# Fitting a nanobody to a charged helical surface

How can a binder satisfy acidic and basic side chains while covering the nonpolar surface between them? That was the problem posed by a largely helical site on a DUF695 domain-containing protein from unclassified Pelagibacteraceae. All structures and binding outcomes here were predicted by computer, not measured.

Target: MNFVGTTTYEGTKKDADELYSMFKDDLAKCTSSFEWAHIREGKMIFIANVTDEEKFYALFEDQRSKDWNAKFNAKDEAWKLEKIM

Starting nanobody: DVQLVESGGGLVQAGGSLGLSCAASGTTKSFHSMGWYRQAPGKQREMVATSPFYGRAKYADSAKGRFTISRDNAKNTVYLQMNSLKPEDTAVYYCNYKVYKTVDDYEQYWGQGTQVTVSS

Folding the sequences together gives this model.
């Protein structure tokens, strides 16, 4: 795994499920592994093994992402991971 | 629409060094990658080094250990430091700017090229 991120948003777990459904096929084109979970209503986390960073970054610039983020006032944070064990 | 301005090419003796720069202007986007490609006469254009907006650069095998790509994201500028130059490095060097609009679609822009000539 080489990426982790969180999204805080003003919505429900169902709204986050819909976001994942919109992008699951696209994520398969630029990750070899993508796992995500609800932390709580209004917060979700992902961890991924990104194989194509440029395509992965395109998902955050995708109009569907922008529209979802605007609708739910979403804030994204992401970090690169270095494996230590 | 992105415009690329390259500079720093020239004539250098074998074993010497040269620095290239390329500034992107116009309607630039976040998370673009920039890099350097080169084309020698009668050869196909080949990747030399690429740098994502964030993260690790990639290098062709012929450039590893001799060339260093860096970038200044505030200026949308990429640099290529070329050390231990060889006559085989003689080529036109092109700046490249690429950004994916979707996972299946990207925009790509090229500079006009700058000549690097390495004499023996």
């Amino acid at each position: 795994m080489n990426f982790v991120g969180t999204t805080t948003y003003e919505g429900t777990k169902k709204d986050a499920d819909e976001l994942y459904s919109m992008f699951k096929d696209d994520l398969a084109k630029c990750t070899s592994s993508f796992e995500w979970a609800h932390i709580r209503e209004g917060k979700m986390i992902f961890i991924a093994n990104v194989t194509d960073e440029e395509k992965f970054y395109a998902l955050f610039e995708d109009q569907r992402s922008k529209d979802w983020n605007a609708k739910f006032n979403a804030k994204d944070e992401a970090w690169k991971l270095e494996k230590i064990m | 629409d992105v415009q690329l301005v390259e500079s720093g090419g020239g004539l250098v003796q074998a074993g010497g060094s040269l620095g290239l720069s390329c500034a992107a202007s116009g309607t630039t986007k976040s998370f673009h990658s920039m890099g350097w490609y080169r084309q020698a006469p009668g050869k196909q254009r080949e990747m030399v080094a690429t740098s994502p907006f964030y993260g690790r650069a990639k290098y062709a095998d012929s450039a590893k250990g001799r060339f260093t790509i860096s970038r200044d994201n505030a200026k949308n500028t990429v640099y290529l430091q070329m050390n231990s130059l060889k006559p085989e490095d003689t080529a036109v060097y092109y700046c490249n700017y690429k950004v994916y609009k979707t996972v299946d679609d990207y925009e790509q822009y090229w500079g006009q090229g700058t000549q690097v000539t390495v004499s023996s």

Numbering runs sequentially along each chain, without an antibody scheme. Substitutions always refer to the binder.

## P52->L and K101->I

P52 in CDR2 had no stable contact, and K101 in CDR3 grazed target A58. In terms of predicted binding, the pair made the binder superior to the starting design, and it became the running best.

L52 rested against target E53 and E54, plausibly adding buried surface, while I101 stayed peripheral. In CDR1, F31 reached target F60, and the backbones of S30 and F31 hydrogen-bonded to target E61.

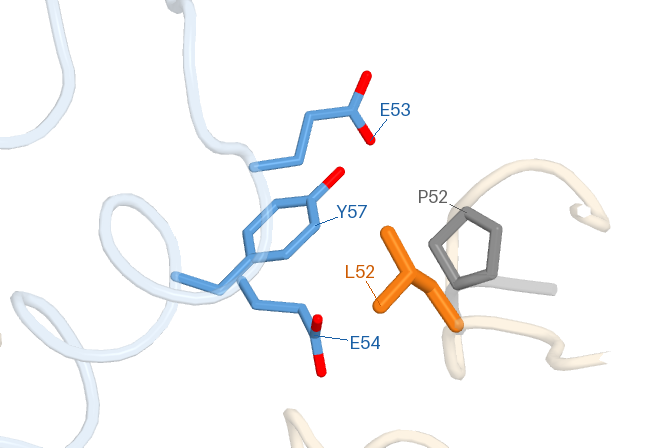
P52->L near target E53, E54 and Y57, with the old side chain gray, the new one orange and target residues blue. Throughout, dashed lines are the polar contacts of just the one model drawn; some don't hold up in repeat predictions, and the text doesn't count them.

## S30->G and Y54->W

The S30 backbone bonded to target E61, and Y54 brushed target Y57 and K80. These substitutions rendered the binder far less potent in the prediction.

No reliable complex emerged. Glycine may have loosened CDR1, or tryptophan may have been too bulky.

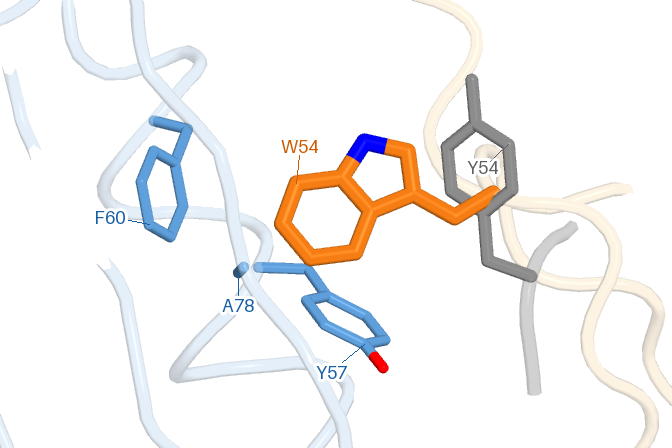
Y54->W with target Y57, F60 and A78.

## S30->R, F53->S, R56->S and K98->R

S30 bonded to target E61, F53 lacked a steady partner, R56 lay near target K80, and K98 formed a salt bridge with target E54. This variant was predicted to bind more tightly and was carried forward.

R98 kept the bridge and the Y54 backbone bonded to target Y57, although CDR1 lost its recent gains. S56 removed a positive charge beside target K80, probably relieving repulsion.

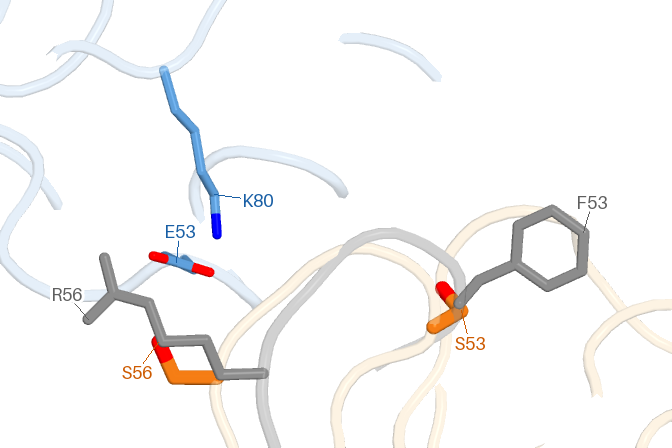
R56->S and F53->S with target E53 and K80.

## F31->Y, R98->I, Y100->R and V103->S

F31 lay against target Y57 and E61, R98 paired with target E54, Y100 covered target E54 and K55, and V103 nestled among target D26, K29, K55 and L59. With all four replaced, the binder was expected to bind far worse.

It could not be placed confidently, perhaps because a salt bridge and nonpolar packing were disturbed together.

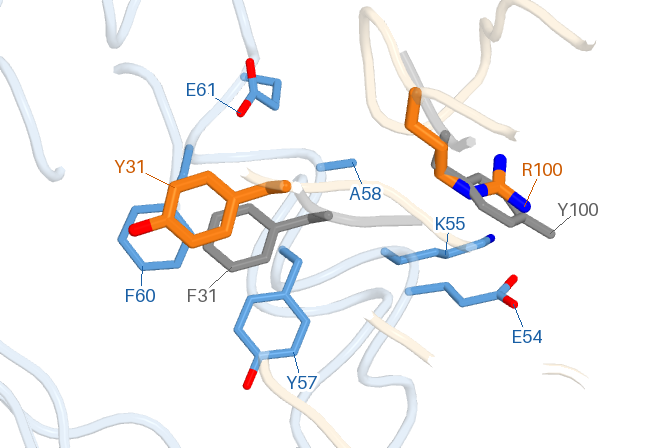
F31->Y and Y100->R with target E54, K55, Y57, A58, F60 and E61.

## R98->H and V103->N

R98 bridged to target E54, and V103 reached target K55 and L59. For computed binding, the pair left the binder inferior to the running best.

H98 offered target E54 only a hydrogen bond, and S33 lost its own bond there. N103 bonded to target D26 but left K55 and L59. The new polar bonds apparently did not replace charge pairing and hydrophobic burial.

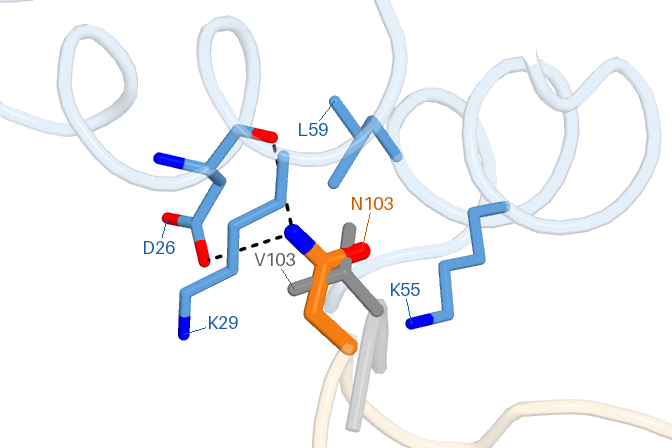
V103->N with target D26, K29, K55 and L59.

## F31->A, G55->L, S56->M and D104->T

F31 contacted target Y57 and E61, G55 and S56 skimmed target E53 and K80, and D104 paired with target K29. The substitutions made the modelled binder much less potent.

No dependable pose was found. Losing the ring, losing the charge or crowding CDR2 could each have contributed.

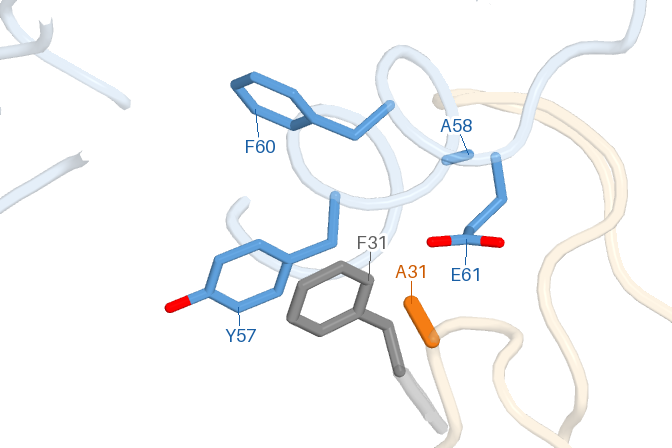
F31->A, laid onto the earlier design's pose, with target Y57, A58, F60 and E61.

## F31->Y, S33->N, L52->N and V103->Y

F31 met target Y57 and E61, S33 and L52 met target E54, and V103 sat by target L59. The variant was predicted to bind far less tightly than the running best.

Its placement was uncertain. Three nonpolar side chains had gained polar groups, and Y103 may also have outgrown valine's space.

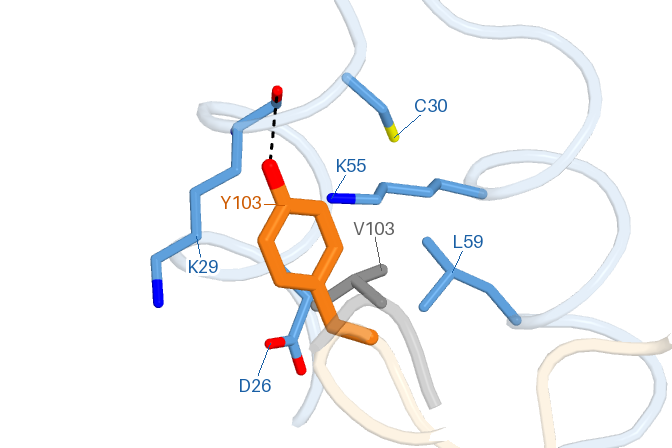
V103->Y with target D26, K29, C30, K55 and L59.

## S33->R and Y100->H

S33 hydrogen-bonded to target E54, and Y100 leaned on target E54 and K55. With both replaced, the binder was expected to bind about the same, and the running best stood.

R33 touched target E54 without a salt bridge. H100 kept tyrosine's partners and added target A58, suggesting that a smaller ring could serve.

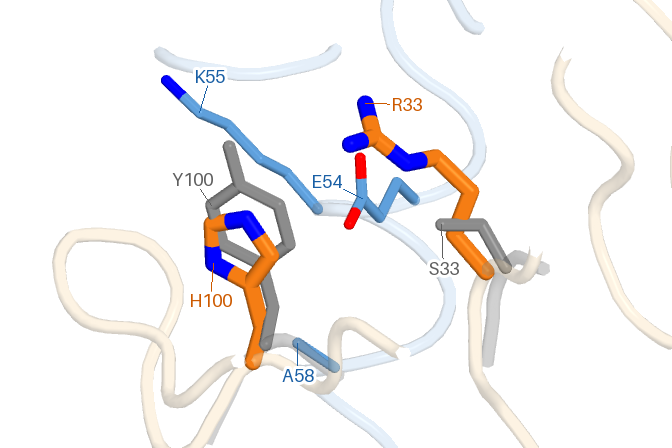
Y100->H and S33->R with target E54, K55 and A58.

## L52->A, G55->N, S56->A and Y100->N

L52 and Y100 flanked target E54, while G55 and S56 lightly touched target E53 and K80. In predicted binding, this variant fell below the running best.

N100 kept tyrosine's partners, but A52 and A56 lost contact, and Y54 lost its bond to target Y57. Shorter side chains probably left CDR2 less supported.

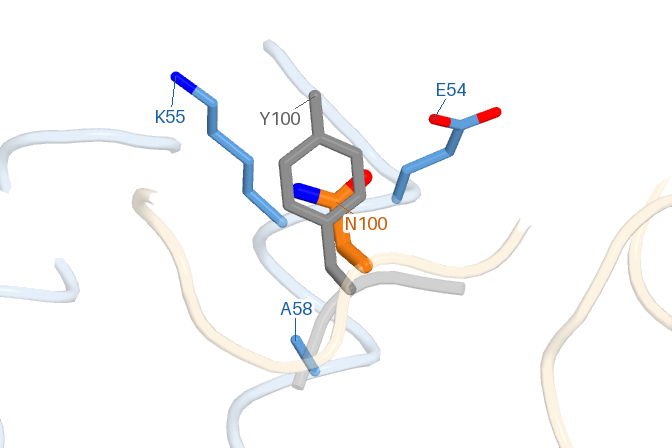
Y100->N with target E54, K55 and A58.

## K29->G and Y100->F

Binder K29 had no lasting contact, and Y100 lay on target E54 and K55. The pair rendered the binder far more potent in the prediction, and both were kept.

F100 shifted to cover target E54, Y57, A58 and E61. G29 grazed target E61, the R30 and F31 backbones bonded to it, and F31 regained target F60. Removing the hydroxyl may have let the ring settle, while glycine may have let CDR1 bend closer.

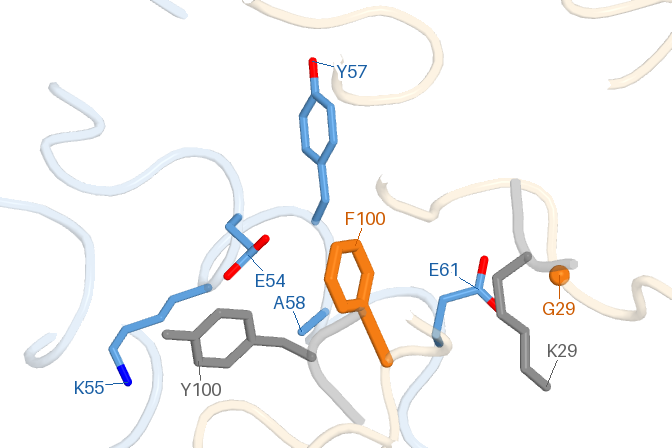
Y100->F and K29->G with target E54, K55, Y57, A58 and E61.

## S56->G and T102->S

S56 now bonded to target E53 through both backbone and side chain, while T102 brushed target A58 and D62. The variant was computed to bind less tightly.

S102 kept those light contacts, but G56 retained only the backbone bond, making the missing hydroxyl a likely cost.

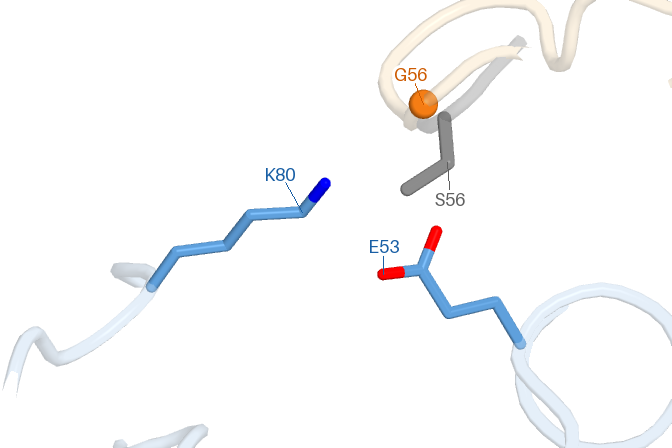
S56->G with target E53 and K80.

## F31->Q, S33->I, L52->F and F100->V

F31, L52 and F100 surrounded target Y57, and S33 grazed target E54. With these substitutions, the binder was expected to bind much worse.

No trustworthy arrangement resulted, perhaps because both rings that covered the helix were gone.

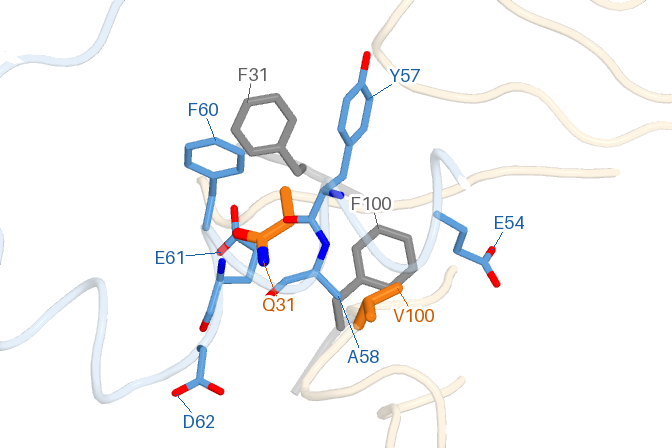
F31->Q and F100->V, laid onto the earlier design's pose, with target E54, Y57, A58, F60, E61 and D62.

## G29->K and I101->Y

G29 skimmed target E61, and I101 skimmed target E61, D62 and Q63. For predicted binding, the pair made the binder far inferior to the running best.

Y101 remained peripheral and binder K29 found no partner. R30 lost its bond to target E61, F31 left target F60, and F100 left target Y57. This partly reversed the earlier gains, hinting that glycine had helped seat CDR1.

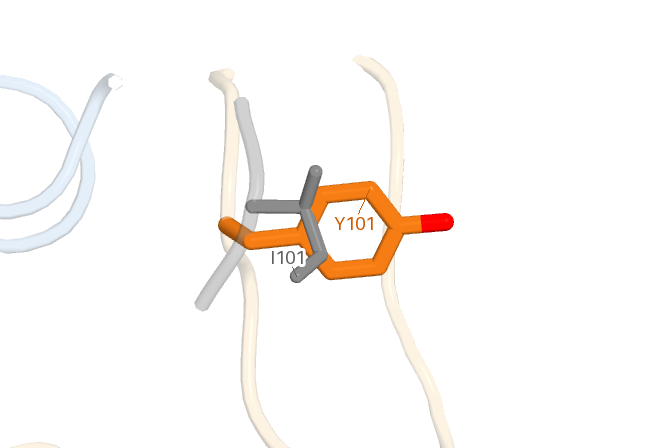
I101->Y, with no target residue close enough to be drawn.

## F31->Y and S56->N

F31 lay against target Y57, F60 and E61, and S56 bonded to target E53. The pair rendered the binder far less potent, by computation.

N56 bonded to target E53 and K80, but the backbone bonds from positions 30, 54 and 56 vanished. Y31 lost target F60, suggesting that its hydroxyl fitted poorly there.

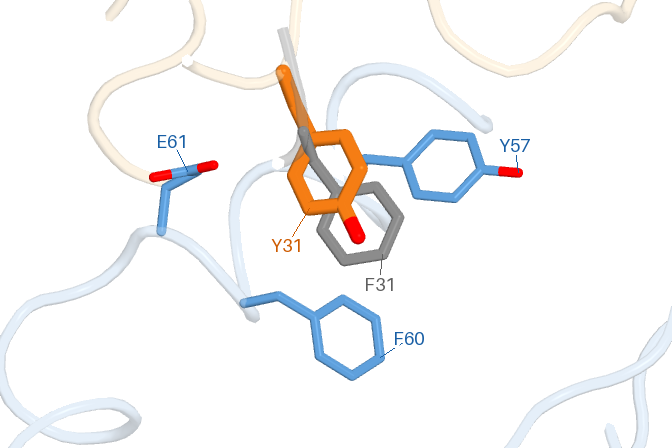
F31->Y with target Y57, F60 and E61.

## G29->N and G55->D

G29 grazed target E61, and G55 grazed target E53, Y57 and K80. This variant was predicted to bind much less tightly.

N29 pressed against target E61 and D55 formed a salt bridge with target K80, yet Y54 and S56 lost their backbone bonds. The loops may have needed shapes that glycine adopts more easily.

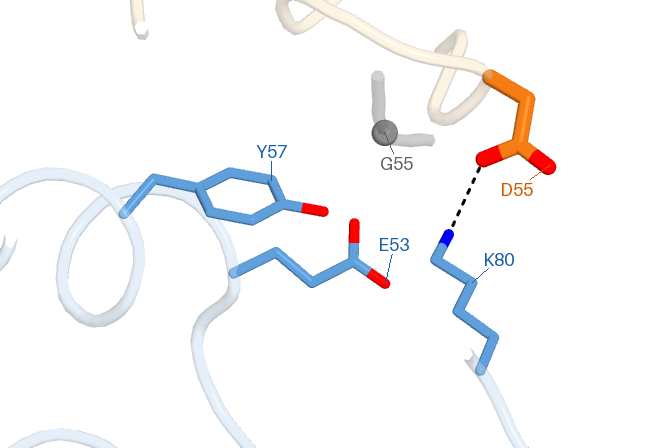
G55->D with target E53, Y57 and K80.

## R30->H, H32->N, V99->R and T102->N

The R30 backbone bonded to target E61, H32 and V99 had no steady partners, and T102 brushed target A58 and D62. With all four replaced, the binder was expected to bind better and became the running best.

The contacts were essentially unchanged and did not explain the gain.

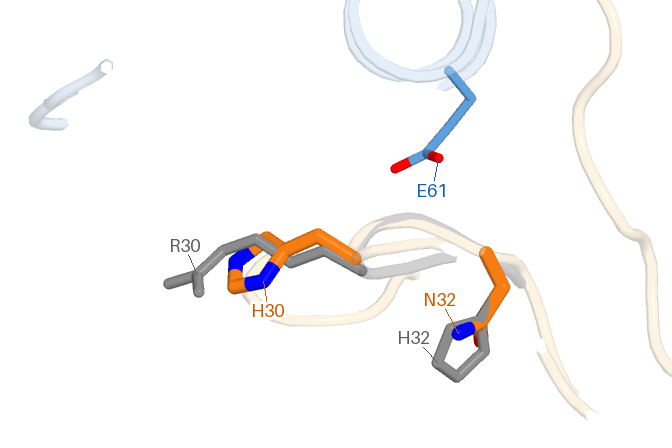
R30->H and H32->N with target E61.

## F100->L and I101->G

F100 covered target E54, Y57, A58 and E61, while I101 lay at the rim. In modelled binding, the pair left the binder far below the running best.

L100 missed target Y57, and V103 lost a backbone bond to target K55. Leucine's shorter reach or a more flexible CDR3 could account for this.

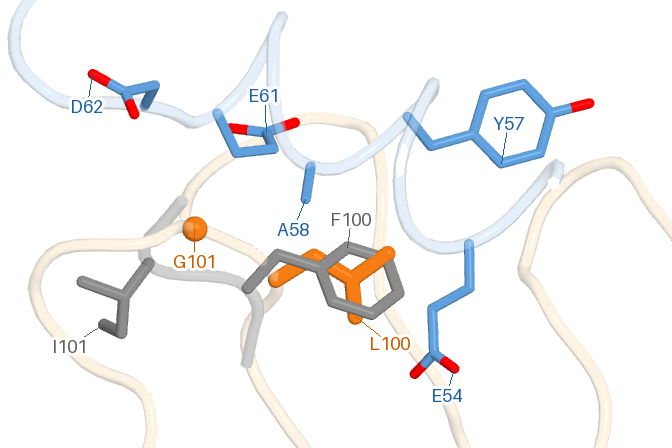
F100->L and I101->G with target E54, Y57, A58, E61 and D62.

## F100->K and V103->D

F100 lay across the target helix, and V103 sat among target D26, K29, K55 and L59. The substitutions made the binder far less potent in the prediction.

No credible complex formed. Burying charges at both nonpolar positions would probably cost too much lost hydration.

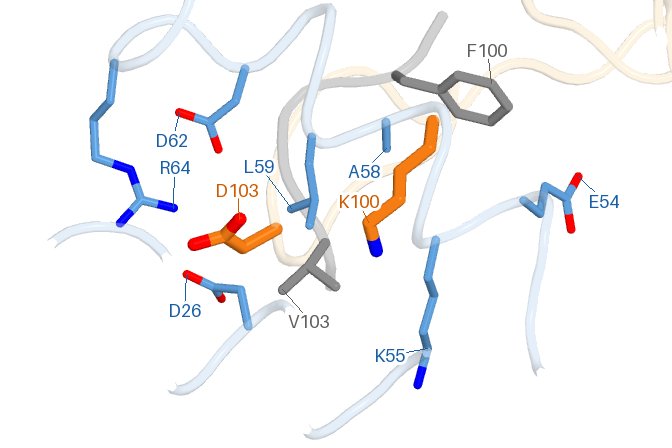
V103->D and F100->K with target D26, E54, K55, A58, L59, D62 and R64.

## What the target wants

The best design overall came from R30->H, H32->N, V99->R and T102->N, added to the substitutions already kept. It had a confidently modelled interface and was predicted to bind far better than the start.

Final nanobody: DVQLVESGGGLVQAGGSLGLSCAASGTTGHFNSMGWYRQAPGKQREMVATSLSYGSAKYADSAKGRFTISRDNAKNTVYLQMNSLKPEDTAVYYCNYRRFINVDDYEQYWGQGTQVTVSS

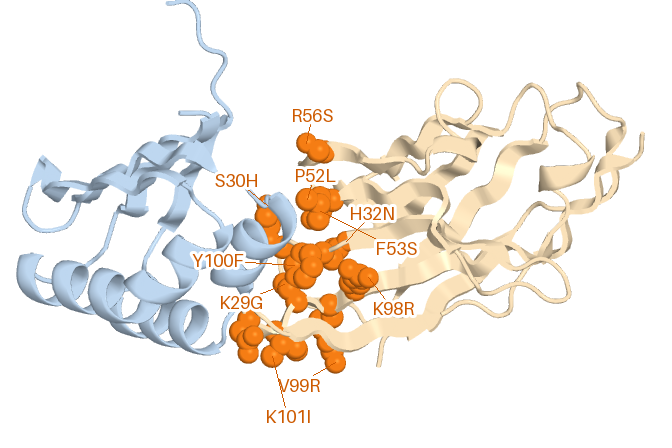
The final complex, with the target pale blue, the binder pale orange and side chains differing from the start as orange spheres.

The predictions favor a nonpolar center: binder F31, L52 and F100 around target Y57, with compact V103 beside target L59. They favor complementary polar partners around it: R98 for target E54, D104 for target K29 and K55, and small S56 for target E53. Glycines at binder positions 29 and 55 may help preserve the backbone bonds to target E61, Y57 and E53.

They disfavor a hydroxyl on the ring at binder position 31, a positive charge at 56, charges at 100 or 103, and new side-chain bonds gained at the expense of backbone ones. Because substitutions always came in groups, each single-position preference remains an inference.